Editing a minibinder against a FeoA-like domain

The starting design is a helical minibinder of 76 residues that rests its first and third helices against a ferrous iron transporter FeoA-like domain-containing protein.

Target sequence: MFITEMKEGQGGTIVSVLGGRMAVKRLADLGLTPGTQFKVLRKIRPYGPIEIEARGSNIVLGRGIALKIQIETK

Starting binder sequence: SIKKEFRRLVLSFGDLLDFFRRLVKKGIKFSEELKKKYKKAENMIKNLPPSKESIKKLKKEQKEFFDLFAKEMNSQ

Structure prediction before any mutation:
């Protein structure tokens, strides 16, 4: 399941990052790695950025990088 | 810690601003209030030092921008 398929208020855990080294580095710079727990706060529709809460911070993810995040729902 | 948190916030807010900029280039219309917030945010990212106070200001501005942007997108 991808983070872009989640609804506002839903929580999950990052399982893997697709898209190779650049995507992994970008997400790591944001503090997002496999095992990171998060909650979806807000989504800009249609197909816009997704705001999540992770590691005590609010993080905005562009759609392009968000499509590369595989998650497990709680 | 402060330096890393500041960078994360700049990257996060930057992604949001990039998306907004793309929609404007495609001709989508937004309020003058949102356009002013975009310009303010862009200036803050360019000029604010990595400090606790800057992080506070950027967090507030990101939230306000996101809220208004999402509201205007819902009205499109």
């Amino acid at each position: 399941m991808f983070i872009t398929e989640m609804k506002e208020g839903q929580g999950g855990t990052i399982v893997s990052v697709l898209g190779g080294r650049m995507a992994v580095k970008r997400l790591a710079d944001l503090g997002l790695t496999p095992g990171t727990q998060f909650k979806v706060l807000r989504k800009i529709r249609p197909y816009g950025p997704i705001e999540i809460e992770a590691r005590g911070s609010n993080i905005v993810l562009g759609r392009g990088i968000a499509l590369k995040i595989q998650i497990e729902t709680k | 810690s402060i330096k890393k948190e500041f960078r994360r916030l700049v990257l996060s807010f930057g992604d949001l601003l990039d998306f907004f900029r793309r929609l404007v280039k495609k001709g989508i219309k937004f309020s003058e209030e949102l356009k002013k917030k975009y310009k303010k945010a862009e200036n803050m990212i360019k000029n604010l030092p990595p400090s606790k106070e800057s992080i506070k200001k950027l967090k507030k501005e990101q939230k306000e921008f996101f809220d208004l942007f999402a509201k205007e997108m819902n009205s499109q």

On binder helix 1, R8 and L11 lie against the target's L30, S12 hydrogen-bonds to the backbone of target V60, and D15 forms a salt bridge with target R26. Binder L16 and F19 cover target P49. On helix 3, binder Q62, F66, F69 and M73 spread over the target strands bearing I44 and V60, while D67 pairs with target R42.

Every structure here, and every verdict on whether an edit strengthens, weakens or preserves binding, comes from computation rather than measurement. Each mutant is built on and compared with the reference, the best design so far.

1. Q: Binder A70, on helix 3, only grazes target R42 and I44. What does A70L do? A: It brings a large predicted gain, and this mutant becomes the reference. Leucine rests against both residues, probably filling space that alanine leaves open. Elsewhere, binder R8 gains a hydrogen bond to the backbone of target L30, while binder L16 slips off target P49.

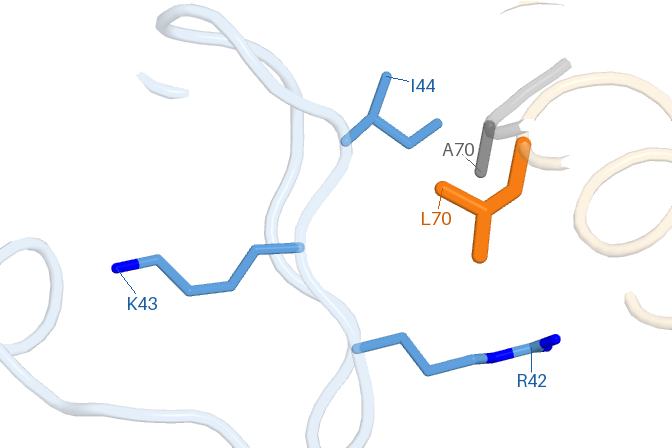
A70L beside target R42, K43 and I44, with the old side chain gray, the new one orange and target residues blue. Each close-up shows one of several predicted models, with close polar atoms joined by dashes; some don't hold up in repeat predictions, and the text doesn't count them.

2. Q: Binder F19, on helix 1, lies over target Y47, G48 and P49. How does F19E fare? A: Predicted affinity is much lower. Glutamate keeps P49 but turns toward target G62 and R63, hydrogen-bonding to the latter's backbone, and binder D15 loses its bond to the G62 backbone. Losing the ring may hurt, as may placing a second negative charge one helical turn from D15.

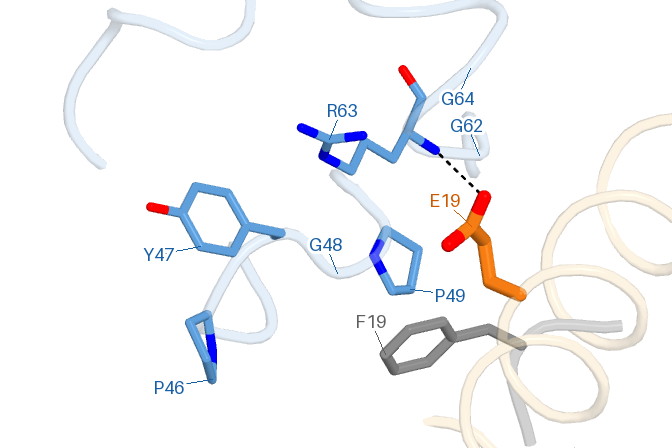
F19E with target Y47, G48, P49, G62 and R63.

3. Q: Binder D67 forms a salt bridge with target R42. What follows from D67T? A: Predicted affinity is about the same, and the reference stays. Threonine hydrogen-bonds to R42, which suggests that a neutral polar partner can stand in for the charge.

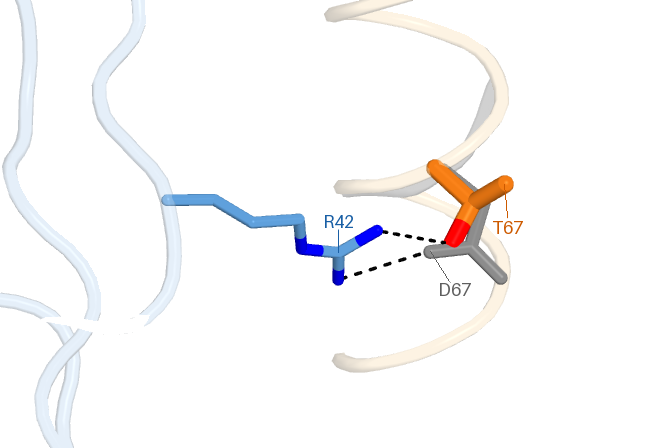
D67T and target R42.

4. Q: What about D67L, which puts leucine in place of that same salt-bridging aspartate? A: The predicted loss is large. Leucine touches target R42 but cannot hydrogen-bond to it. Since aspartate and threonine both serve, the arginine seems to favor a small polar neighbor here.

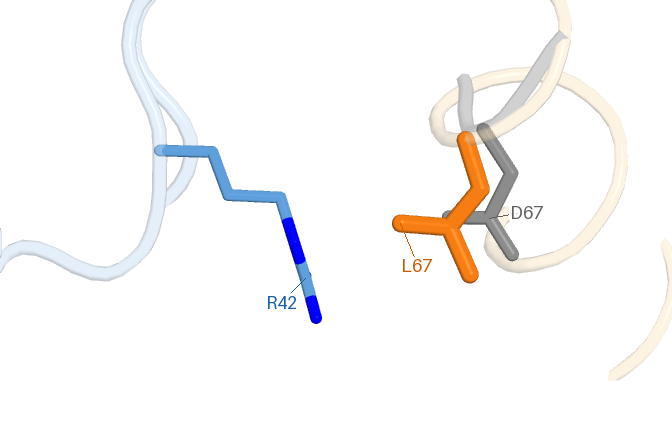
D67L and target R42.

5. Q: Binder Q62, on helix 3, hydrogen-bonds to the backbone of target N58 and touches V60. What is the effect of Q62E? A: It is predicted to destabilize the complex greatly, and the binder has no reliable placement. Glutamate keeps the shape of glutamine but cannot donate a hydrogen bond, which may matter in these surroundings.

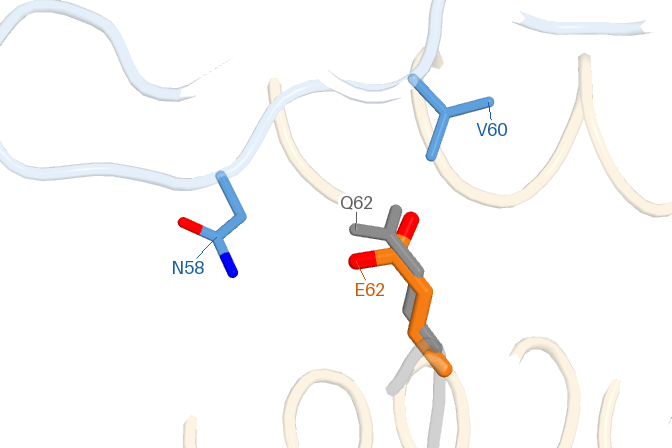
Q62E with target N58 and V60.

6. Q: Binder M73, near the end of helix 3, touches target I44. What happens with M73P? A: Predicted binding is essentially unchanged, so the edit is not kept. Proline makes no lasting contact, and binder L70 also leaves I44, while binder F19 reaches it. The methionine appears dispensable, and a helix-breaking residue probably costs little so close to the chain's end.

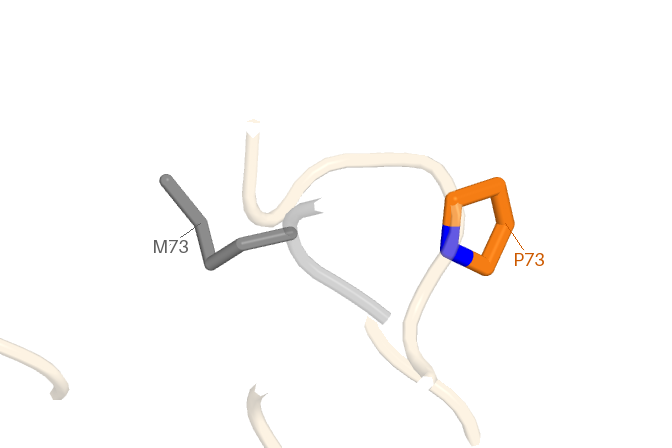
M73P, with the old binder laid onto the new pose and no target residue near enough to draw.

7. Q: Binder L11, on helix 1, sits against target D29 and L30. Where does L11A leave the design? A: Predicted affinity falls sharply, and the model cannot place the binder with confidence. Alanine is probably too short to cover L30, leaving this end of the interface without a nonpolar anchor.

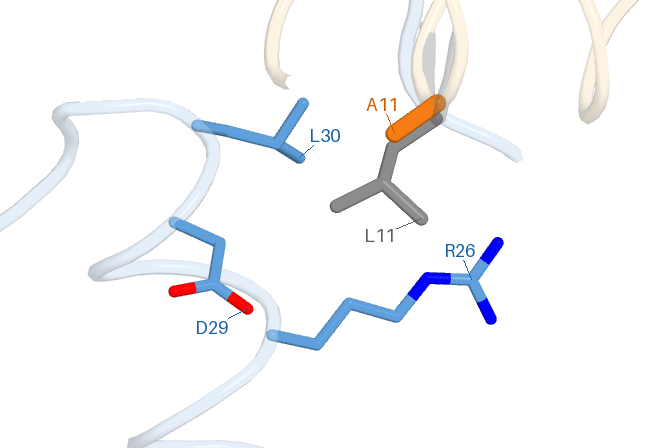
L11A with target R26, D29 and L30.

8. Q: Binder R8 contacts target L30, S12 touches I59 and bonds to the V60 backbone, L16 touches V60, and M73 meets I44. What comes of R8I+S12W+L16F+M73W? A: A large predicted loss, with no dependable binding arrangement. Tryptophan may crowd the strand that the small serine approaches closely, but no single edit can be blamed.

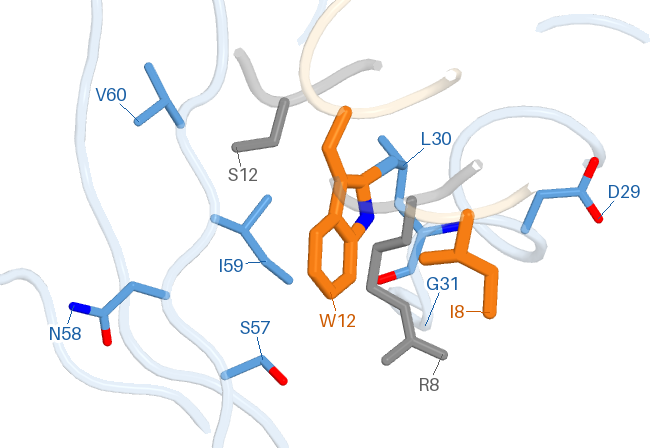
S12W and R8I with target L30, G31, N58, I59 and V60.

9. Q: How does F19I, replacing the binder ring over target Y47, G48 and P49, compare with the reference? A: Its predicted affinity is far lower, and its placement is uncertain. Being nonpolar is evidently not enough. Isoleucine branches close to the backbone and may fit this glycine-proline surface poorly.

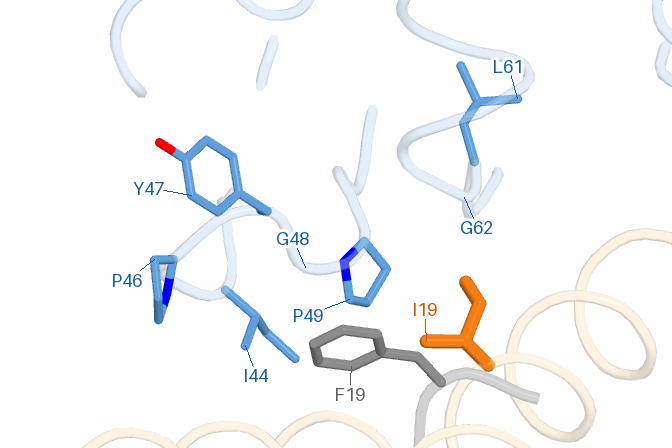
F19I with target Y47, G48, P49 and G62.

10. Q: Binder R7, on helix 1, forms a salt bridge with target D29 but also lies near the positive K25. What does R7Y do? A: It is predicted to destabilize the complex substantially. Tyrosine finds no consistent contact with the target. The attraction to D29 probably outweighs any repulsion from K25.

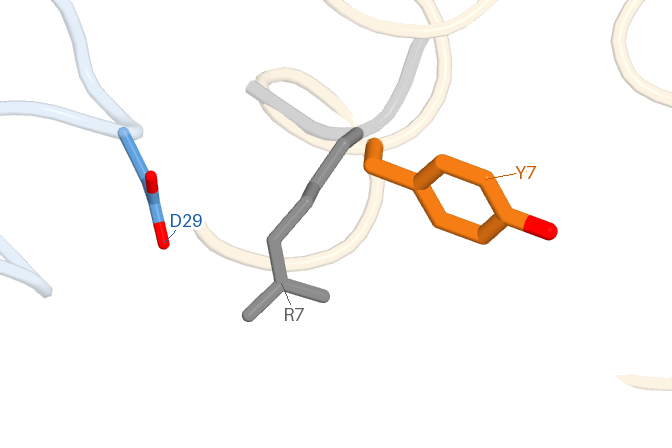
R7Y and target D29.

11. Q: Binder L11 lies against target D29 and L30 in the reference. What is the result of L11V? A: There is a large predicted loss and no trustworthy pose. With both valine and alanine faring badly, the position seems to need leucine's reach, although valine's weaker preference for helices may contribute.

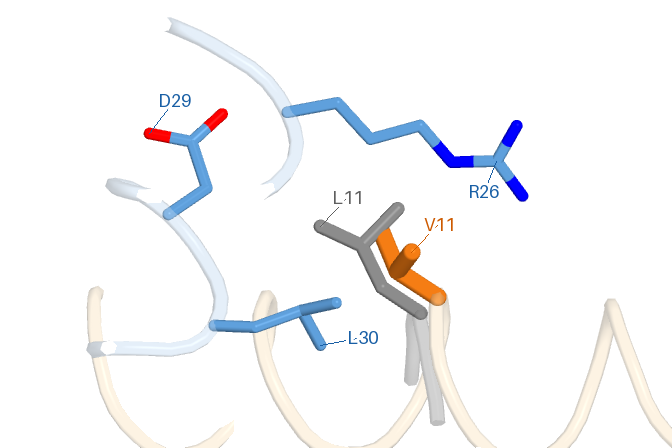
L11V with target R26, D29 and L30.

12. Q: Binder D15, on helix 1, pairs with target R26 and hydrogen-bonds to the backbone of G62. How does D15E fare? A: Predicted affinity is plainly lower. Glutamate keeps the salt bridge and touches target V60 and G62, but the backbone bond disappears and binder L16 loses V60. The bond to G62 may therefore matter more than the charge pair.

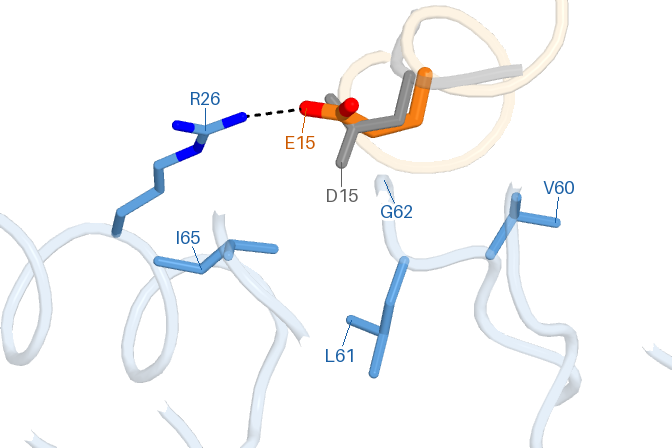
D15E with target R26, V60, L61 and G62.

13. Q: Binder D15 engages target R26 and G62, L16 touches V60, F19 covers Y47 through P49, and L70 meets R42 and I44. What follows from D15I+L16M+F19W+L70Y? A: The complex is predicted to be much less stable, and no convincing pose emerges. Isoleucine cannot supply the side-chain bond to G62, and the larger rings may crowd the surface, though these effects cannot be separated.

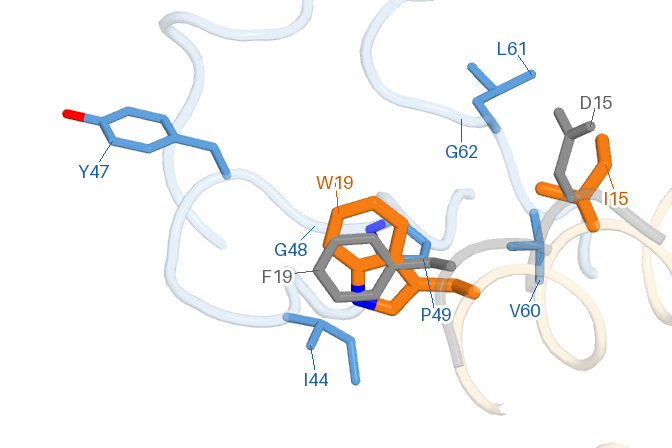
F19W and D15I with target Y47, G48, P49, V60 and G62.

14. Q: Binder R7 pairs with target D29, D15 engages R26 and G62, F19 covers Y47 through P49, and Q62 bonds to N58. What happens with R7K+D15Q+F19D+Q62E? A: Predicted affinity holds about level, and the reference stays. On the binder, K7 touches target D29, Q15 keeps the G62 backbone bond without a salt bridge, and E62 only brushes V60. Binder D19 meets target P49 and G62 and bonds to the R63 backbone, while binder R22 gains a bond to the Y47 backbone. A neutral residue at 15 may make room for an acid at 19. The contacts do not explain why Q62E, so costly alone, is tolerated here.

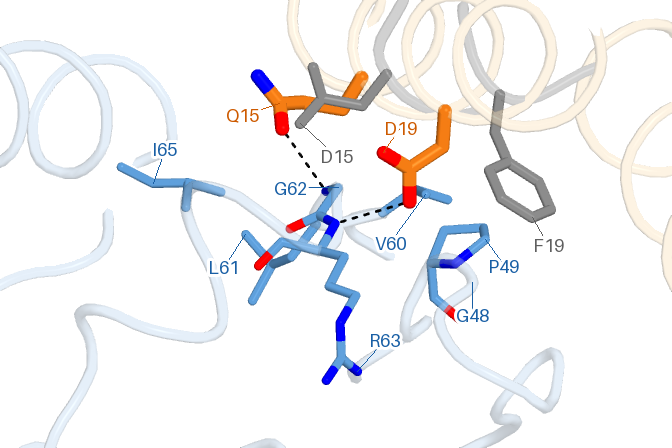
D15Q and F19D with target P49, L61, G62 and R63.

15. Q: Binder R7 pairs with target D29, L16 touches V60, F19 covers Y47 through P49, and F66 lies among R42, I44, E51 and V60. What comes of R7A+L16D+F19I+F66Y? A: The predicted loss is large, with the binder's position left unresolved. F19I is already costly alone. Removing the D29 pairing and putting a charge against nonpolar V60 could add to that, and the effect of F66Y itself is unknown.

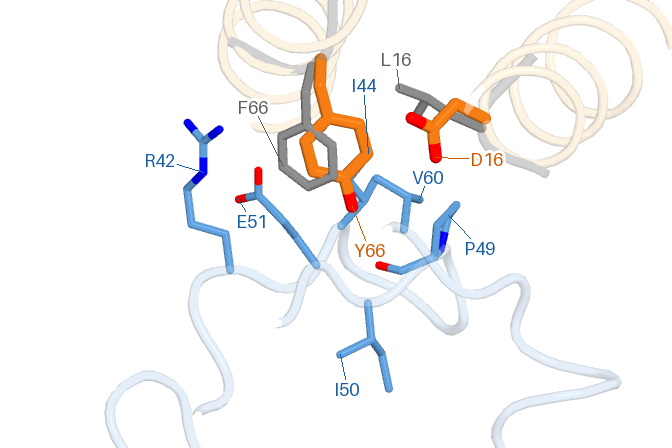
F66Y and L16D with target R42, I44, P49, E51 and V60, the mutant laid onto the earlier design's pose.

16. Q: Binder D15 engages target R26 and G62, F19 covers Y47 through P49, and D67 pairs with R42, while L23 on helix 1 has no regular contact. What does D15Q+F19E+L23F+D67T do? A: It gives a clear predicted gain and becomes the reference. Binder Q15 bonds to the target's G62 backbone, E19 touches P49 and G62, F23 reaches G48, and T67 hydrogen-bonds to R42. Binder R22 also bonds to the Y47 backbone, and L16 and F66 gain P49, though L70 leaves R42. F19E is costly alone, so its companions apparently compensate: Q15 may relieve repulsion, and F23 may restore an aromatic cover for G48. No edit can take sole credit.

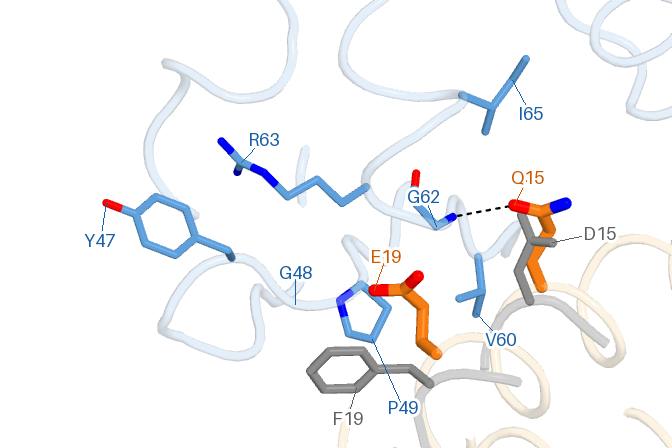
D15Q and F19E with target Y47, G48, P49, G62 and R63.

The best design overall is D15Q+F19E+L23F+D67T+A70L, with a confidently modelled interface and much higher predicted affinity than the start.

Final binder sequence: SIKKEFRRLVLSFGQLLDEFRRFVKKGIKFSEELKKKYKKAENMIKNLPPSKESIKKLKKEQKEFFTLFLKEMNSQ

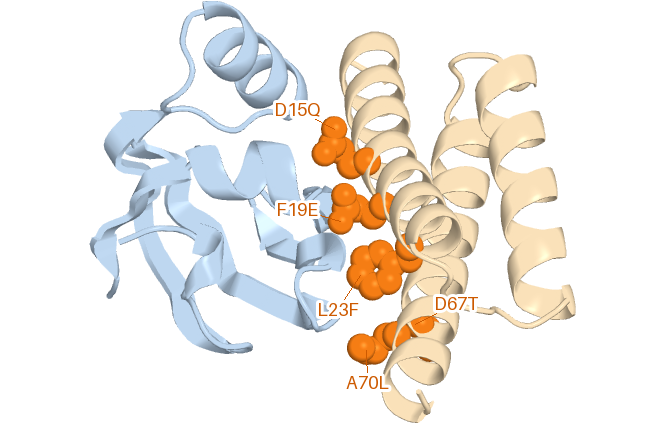
The whole final complex, with the target pale blue, the binder pale orange and the side chains that differ from the start as orange spheres.

What does this target want from a binder? The predictions favor nonpolar cover for its L30, I44, P49 and V60, supplied by binder L11, L16, F66, F69 and L70. Leucine at binder position 11 and leucine at 70 have the most direct support, while M73 appears dispensable.

Around that core, the predictions favor a positive residue at binder position 7 facing target D29, and aspartate or threonine at 67 facing target R42. They also favor hydrogen bonds to the target's backbone: at G62 from aspartate or glutamine at binder position 15, and at N58 from glutamine at 62, although one combination manages without the latter. Binder R8, S12 and R22 add further backbone bonds but are not tested singly.

Near target G48 and P49, the predictions favor either phenylalanine at binder position 19 or an acid there accompanied by Q15, best in the design that also carries F23 and T67. They argue against shortening L11, tyrosine at 7, glutamate at 15, isoleucine at 19, leucine at 67, F19E or Q62E alone, and crowding the interface with several bulky residues at once.